Side-chain changes in a minibinder against a Streptomyces GNAT family N-acetyltransferase

The target, a GNAT family N-acetyltransferase from Streptomyces: MILAFKPQEDGDQLAAAAVHALDSDDDPEGPRVRVLMRYAVDLRFQGKELSHSVRTSQYILDAVVNDIETRHEPNEVVHLLAQVAPENTASVKCLERYGLTNKGIDHEGMHRYSGRIL

The starting binder: RPPLPPLPPDEPRVYTDEYGRVVDSVVRRRLPDGSTLHDFTLRSGNRLQVLLDRDGRLSQVFMNGRQLRFQFN

The predicted pose of the binder on its target:
């Protein structure tokens, strides 16, 4: 679990959060797949910069990738997989801007976005 | 959609510009419905409660008992 806080004078404000897990349905002979189980951006921080020139959504996705890197060997090939409803245009834009590509639609009508991160 | 794997046996990770100045402690509890509660005590004295559903997805977040409003993917 990853939490991104913005410090405030009266306490801390949770700007974003994310959870990722290793996909158990992976091909054991293929690359590792890390599923972005969900990321969340507080509505007050949506479309805003959390750190100098870094959007809140990019900040939390960078944090996810950095955390995944600590869990794998340097020579491992790892892909990030995210699922998003097609009507969720804000999240579609965030995933595309981050460099993930649409790999098709699942049987529930969700877009599958993925890309190599290691 | 197929069931996702169980949550890794990881400690909660804190990511901020001021790491270790934000989170004081965490308690994890499996709830009867198969969800997981991450109960954080922040160094400010605030309580942050993060719920994961039975599939391991972030579902709800509370600060001092008040539900926070998020955009989810």
């Amino acid at each position: 679990m990853i939490l991104a806080f913005k410090p405030q004078e009266d306490g801390d404000q949770l700007a974003a959060a994310a959870v990722h897990a290793l996909d158990s349905d992976d091909d054991p002979e293929g690359p590792r797949v890390r599923v972005l189980m969900r990321y969340a951006v507080d509505l007050r921080f949506q479309g805003k910069e959390l750190s100098h020139s870094v959007r809140t959504s990019q900040y939390i996705l960078d944090a996810v990738v950095n955390d995944i890197e600590t869990r794998h060997e340097p020579n491992e090939v790892v892909h990030l997989l995210a699922q998003v409803a097609p009507e969720n245009t804000a999240s579609v834009k965030c995933l595309e801007r981050y460099g993930l590509t649409n790999k098709g639609i699942d049987h529930e009508g969700m877009h599958r976005y993925s890309g190599r991160i290691l | 959609r197929p069931p996702l794997p169980p949550l890794p046996p990881d400690e909660p990770r804190v990511y901020t510009d001021e790491y270790g100045r934000v989170v004081d402690s965490v308690v994890r509890r499996r709830l009867p419905d198969g969800s997981t509660l991450h109960d954080f005590t922040l160094r400010s004295g605030n309580r942050l409660q993060v719920l994961l559903d039975r599939d391991g997805r972030l579902s709800q977040v509370f600060m001092n008992g008040r539900q926070l409003r998020f955009q989810f993917n």

All structures and outcomes here are computed predictions, and real binding may differ.

1. The first trial makes Pro2Thr/Phe72Asp in the starting binder, the initial incumbent. Pro2 has no stable target contact, while Phe72, on strand 6, rests against target Arg38 and Ala40. Predicted affinity falls, and the pair is discarded. Thr2 stays unengaged, and Asp72 forms a salt bridge with Arg38 but leaves Ala40. An exposed charge pair may be poor compensation for the ring's packing, although neither change is tested alone.

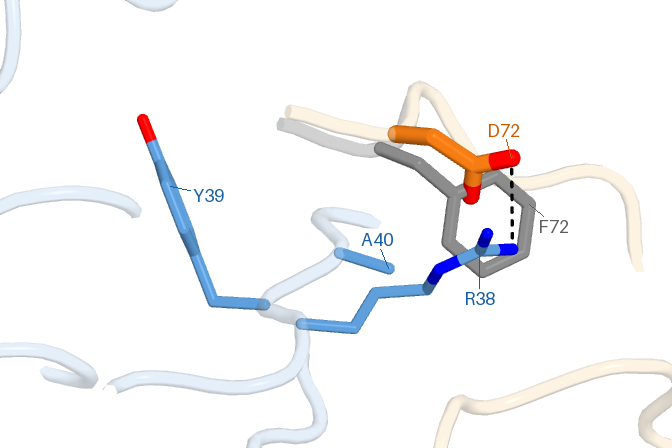
Phe72Asp beside target Arg38, Tyr39 and Ala40, with the old side chain gray, the new one orange and target residues blue. Dashes in these pictures mark polar contacts in a single prediction; some don't hold up in repeat predictions, and the text doesn't count them.

2. Tyr15Phe removes a hydroxyl from strand 1, where the tyrosine lies against target Ile2 and Ala63 and shares a backbone hydrogen bond with target Leu3. Predicted affinity is essentially unchanged, so the incumbent stays. Phe15 keeps all of these contacts, suggesting that the hydroxyl contributes little.

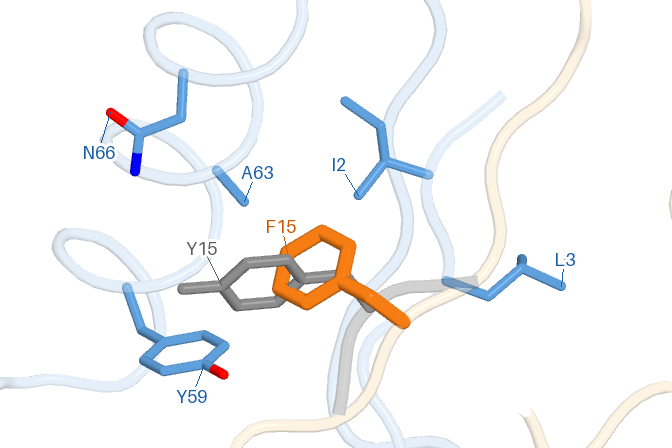
Tyr15Phe with target Ile2, Leu3, Tyr59, Ala63 and Asn66.

3. Val23Glu/Arg57Ala alters two loops. Val23 grazes target Phe5, and Arg57 lies along target Met37 and Arg38, close to the latter's like charge. The result is a large predicted loss, and neither change is kept. Glu23 makes no lasting contact, Ala57 no longer reaches Met37, and binder Leu48 parts from target Leu14. Any relief of charge repulsion seems outweighed, whether by lost packing or by placing a carboxylate near the nonpolar Phe5.

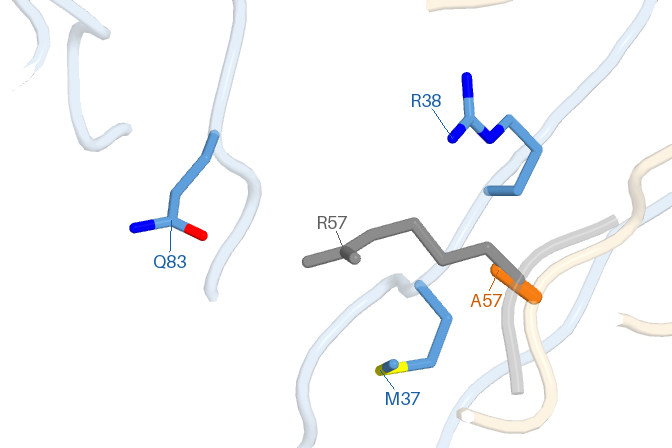
Arg57Ala with target Met37, Arg38 and Gln83.

4. Glu18Trp/Leu42Phe enlarges a loop residue with no persistent target contact and a strand 3 residue that meets target Phe5. The modelled interface deteriorates sharply, and the incumbent stands. Trp18 finds no partner. Phe42 still meets Phe5, and binder Met63 now does too, but binder Leu48 loses that contact. The larger ring may disturb a closely fitted cluster, though the tryptophan could share responsibility.

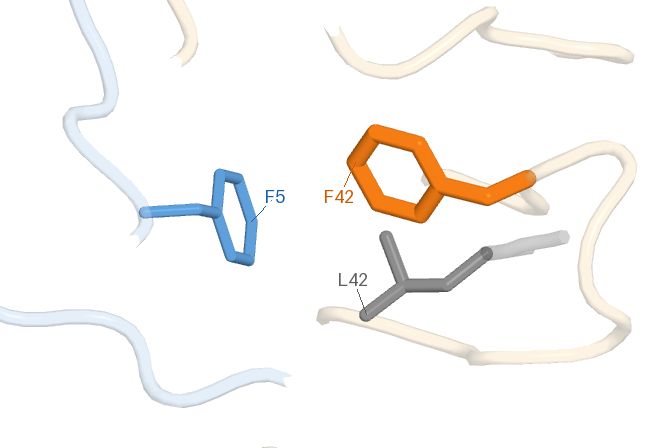
Leu42Phe with target Phe5.

5. Leu58Glu changes a loop residue that sits against target Ala17 and Arg38 and hydrogen-bonds to Arg38 through its backbone. The variant scores far below the incumbent and is dropped. No reliable binding pose is predicted, so its contacts cannot be read. A plausible cause is the cost of burying a carboxylate against a largely nonpolar patch, even with an arginine nearby.

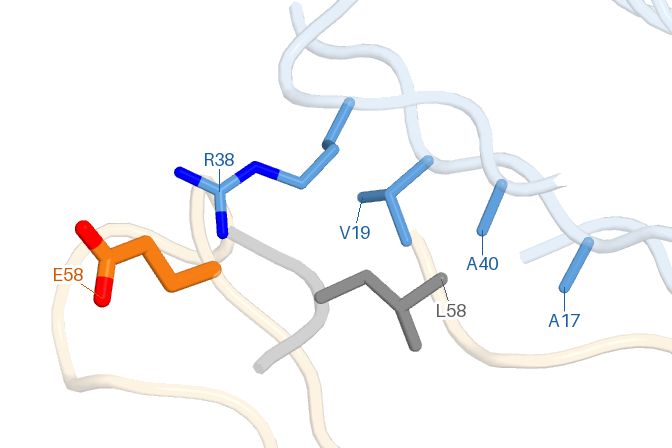
Leu58Glu, laid onto the earlier design's pose, with target Ala17, Val19, Arg38 and Ala40.

6. Leu48His replaces a strand 4 leucine in contact with target Phe5 and Leu14. Predicted affinity decreases steeply, and the leucine is retained. Again the binder cannot be placed with confidence. Histidine is flat and polar, and probably cannot satisfy its ring nitrogens between these hydrophobic side chains.

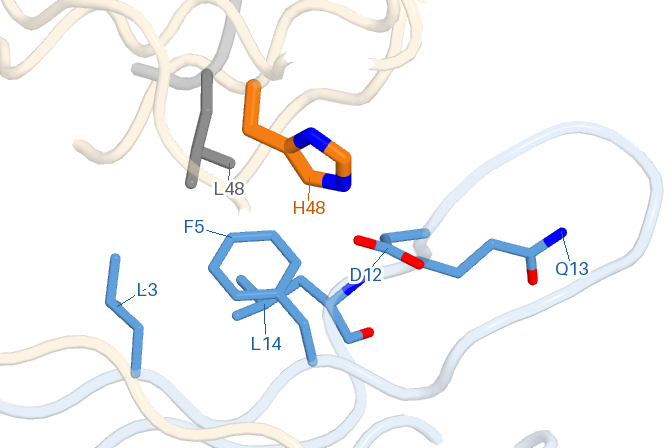
Leu48His with target Leu3, Phe5, Asp12, Gln13 and Leu14.

7. Leu58Phe puts an aromatic ring in place of the leucine that touches target Ala17 and Arg38. A large predicted loss follows, leaving the incumbent in place. Phe58 keeps those contacts and adds target Ala18 and Val19, while binder Asn73 loses its hydrogen bond to the backbone of target Gln83. Touching more residues need not mean fitting better: the ring may be too bulky. Together with trial 5, this suggests that both size and polarity matter here.

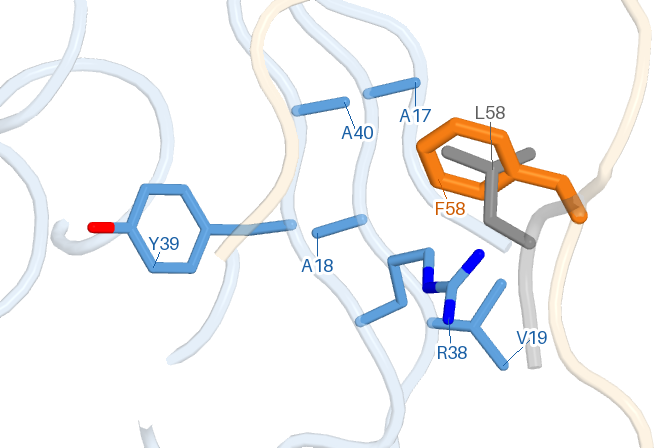
Leu58Phe against target Ala17, Ala18, Val19, Arg38, Tyr39 and Ala40.

8. Phe70Met acts on strand 6, where the ring contacts target Leu14, Ala40, Val41 and Asp42. Predicted affinity rises, and this variant becomes the incumbent. Met70 gives up Leu14 but holds the others. Elsewhere, binder Asp17, Glu18 and Leu58 gain contacts with target Tyr59, Pro7 and Tyr39 respectively, while binder Phe72 and Asn73 lose some of theirs. The single change earns the credit, perhaps because a slimmer, flexible side chain lets the binder settle better against the target's strands.

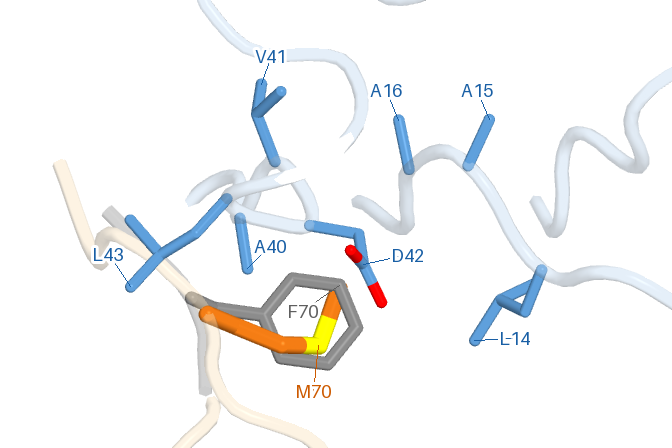
Phe70Met with target Leu14, Ala40, Val41, Asp42 and neighboring residues.

9. Tyr19Ile/Leu42Ile replaces a loop tyrosine resting on target Pro7 and the leucine now touching target Phe5 and Asp12. The pair scores about level with the incumbent and is not adopted. Ile19 loses Pro7, and Ile42 keeps only Phe5. The pose shifts, bringing binder Pro12 against target Leu50, Ser51 and Tyr59 and breaking the salt bridge from binder Arg13 to target Asp67. Gains and losses may cancel, and an aliphatic residue of leucine's size appears acceptable at position 42.

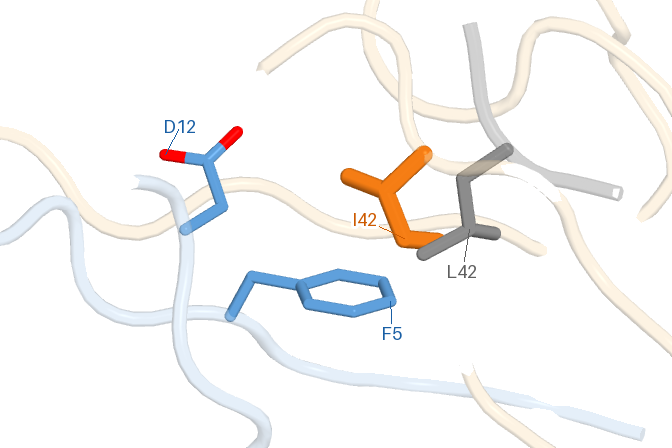
Leu42Ile with target Phe5 and Asp12.

10. Pro2His/Phe40Met changes the unengaged proline and a strand 3 ring that covers target Met1 and Leu3. There is no clear predicted gain or loss, and the incumbent remains. His2 brushes target Glu69 and Thr70, Met40 holds Leu3 but not Met1, and the pose shifts much as in trial 9. Methionine seems to preserve enough hydrophobic packing here, without the benefit seen at position 70.

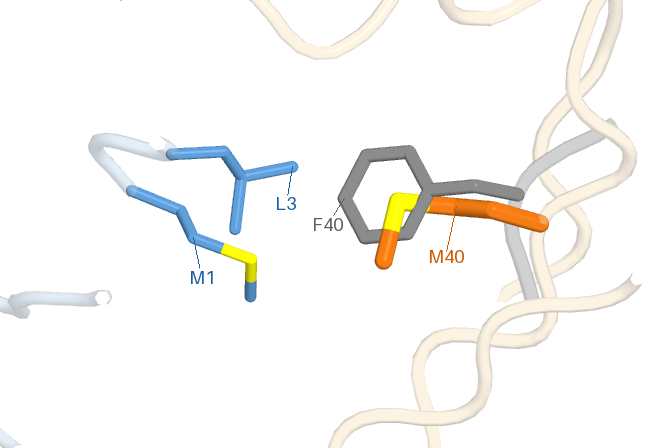
Phe40Met with target Met1 and Leu3.

11. Glu18Met/Asn73Thr alters a loop residue now touching target Pro7 and the binder's C-terminal residue, which contacts target Tyr39 and Ser91 and hydrogen-bonds to Tyr39 and Asn88. Predicted affinity holds steady, and the pair is set aside. Met18 leaves Pro7, but Thr73 maintains the contacts and backbone pairing, and its side chain bonds to the Tyr39 backbone. One small polar residue can apparently stand in for another here.

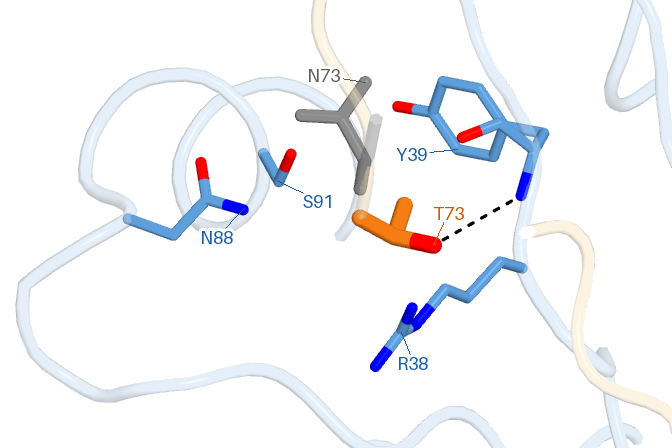
Asn73Thr with target Arg38, Tyr39, Asn88 and Ser91.

12. Tyr15Trp/Arg21Tyr is tried next. In the incumbent, Tyr15 makes only its backbone hydrogen bond to target Leu3, and the loop residue Arg21 has no regular partner on the target. The modelled interface improves, and both changes are carried forward. Trp15 keeps the bond and adds packing against Leu3, while Tyr21 stays off the target. The pose shifts as in trials 9 and 10, where predicted affinity did not rise, so that movement alone is an unlikely explanation. The broader indole may cover Leu3 better, but its effect is not separated from that of Tyr21.

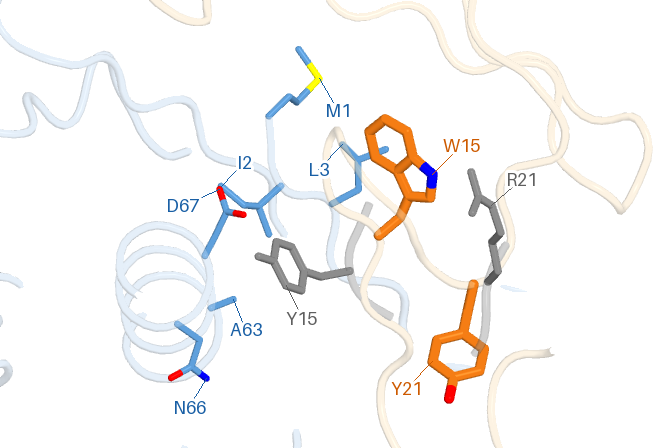
Tyr15Trp/Arg21Tyr with target Met1, Ile2, Leu3, Ala63, Asn66 and Asp67.

13. Leu58Phe is repeated in the new incumbent, where the leucine contacts target Ala17 and Tyr39 and keeps its backbone bond to target Arg38. Predicted affinity decreases, and the change is rejected. The ring spreads over target Ala17 to Val19 and Arg38 to Ala40. The penalty is smaller than in trial 7, but its recurrence supports the inference that leucine fits this space better.

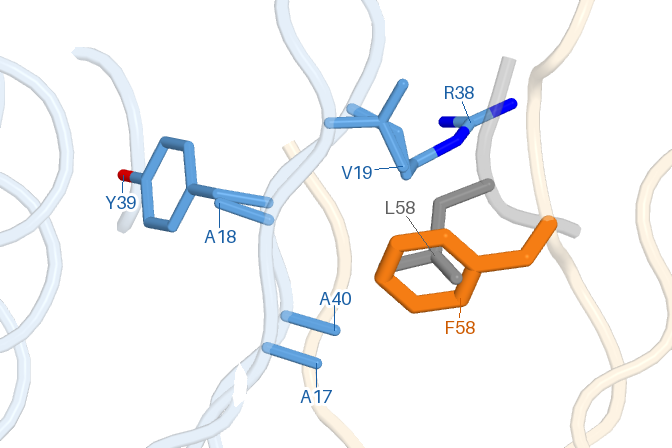
Leu58Phe with target Ala17 to Val19 and Arg38 to Ala40.

14. Arg57Met/Asn73Gln changes two residues that both contact target Arg38 and hydrogen-bond to target Gln83. Arg57 also touches target Met37, and Asn73 bonds to target Tyr39 and Asn88. This variant scores below the incumbent and goes no further. Met57 preserves the packing without the like charge, but loses Gln83. Gln73 keeps the backbone pairing with Tyr39 and reaches target Ser91, giving up Arg38, Gln83 and Asn88. The depleted hydrogen-bond network is a likely cause, and either change could contribute.

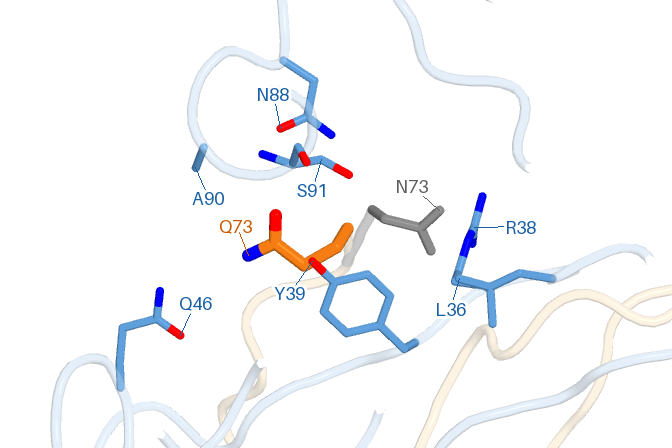
Asn73Gln with target Arg38, Tyr39, Asn88, Ser91 and nearby residues.

15. Val14Asn/Asn73Arg replaces a strand 1 valine lying against target Tyr59 and the asparagine bonded to target Tyr39, Gln83 and Asn88. The outcome is a predicted loss, and the incumbent is kept. Asn14 only skims target Leu3 and Ala63, and as the pose shifts, binder Pro12 also leaves Tyr59. Arg73 stays paired with Tyr39 but loses the Gln83 and Asn88 bonds. Like glutamine, it may be too long for this site, although weaker packing on Tyr59 could equally explain the result.

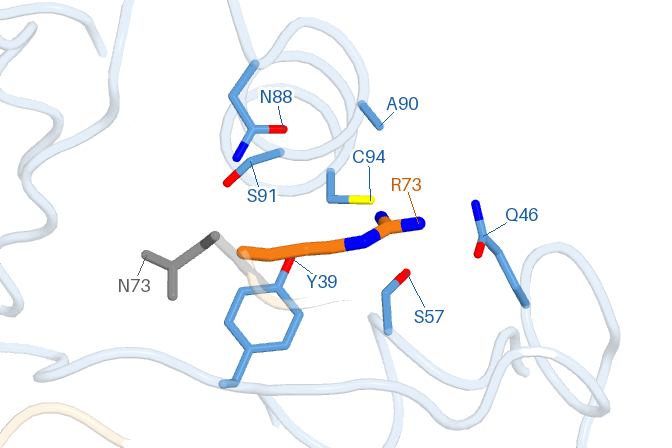
Asn73Arg with target Tyr39, Gln46, Asn88, Ser91 and nearby residues.

16. Gln60Arg/Met63Arg introduces two positive charges on strand 5, where neither original residue has a sustained target contact. Predicted affinity increases, and the pair is adopted. Arg60 remains unengaged, and Arg63 only lightly touches target Asp10, Asp12 and Gln13. Binder Arg57 is also no longer close to the like charge of target Arg38. Attraction to the acidic patch is plausible, but no new salt bridge appears, and the contacts do not establish which change helps.

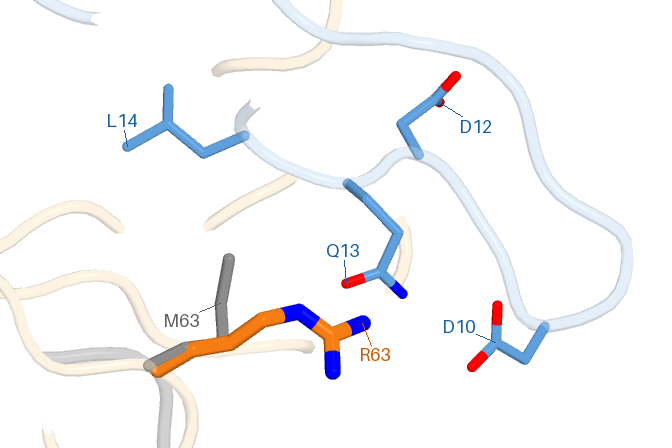
Met63Arg with target Asp10, Asp12, Gln13 and Leu14.

The best design comes from trial 16 and carries Tyr15Trp/Arg21Tyr/Gln60Arg/Met63Arg/Phe70Met. Its interface is modelled with confidence, and its predicted affinity is far above that of the starting binder.

Its sequence: RPPLPPLPPDEPRVWTDEYGYVVDSVVRRRLPDGSTLHDFTLRSGNRLQVLLDRDGRLSRVFRNGRQLRMQFN

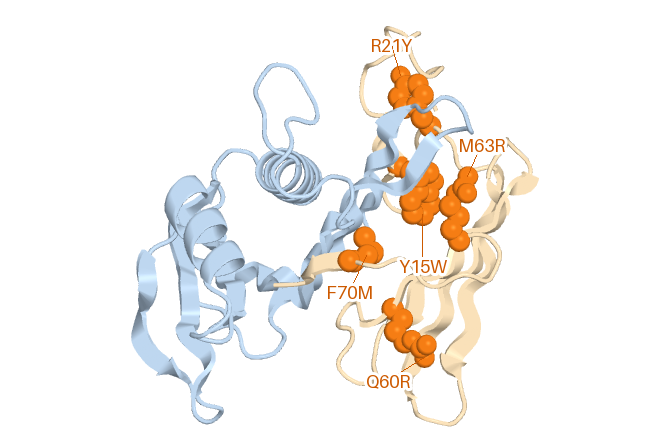
The whole final complex, with the target pale blue, the binder pale orange and side chains that differ from the start as orange spheres.

The predictions favor a binder that pairs its backbone with two stretches of this target: binder residues 13 to 17 with target Met1, Leu3 and Phe5, and binder residues 69 to 73 with target Tyr39, Val41 and Leu43. Between them, the hydrophobic surface of target Met1, Leu3, Phe5, Leu14 and Ala17 calls for nonpolar side chains of measured size. The clearest preferences are for leucine at binder positions 48 and 58 and methionine over phenylalanine at 70.

Evidence from paired changes is less certain. It favors an aromatic residue at binder position 15, with tryptophan in the best design, phenylalanine or methionine at 40, leucine or isoleucine at 42, phenylalanine at 72 and a short polar residue at 73. It also supports keeping binder Val14, Val23 and Arg57, and placing arginines on strand 5 near the target's acidic Asp10 and Asp12.

The predictions argue against polar or charged groups in the hydrophobic center, a bulky ring at binder position 58 and possibly 42, and long side chains at 73. Neither an added salt bridge nor a wider spread of contacts guarantees a predicted gain.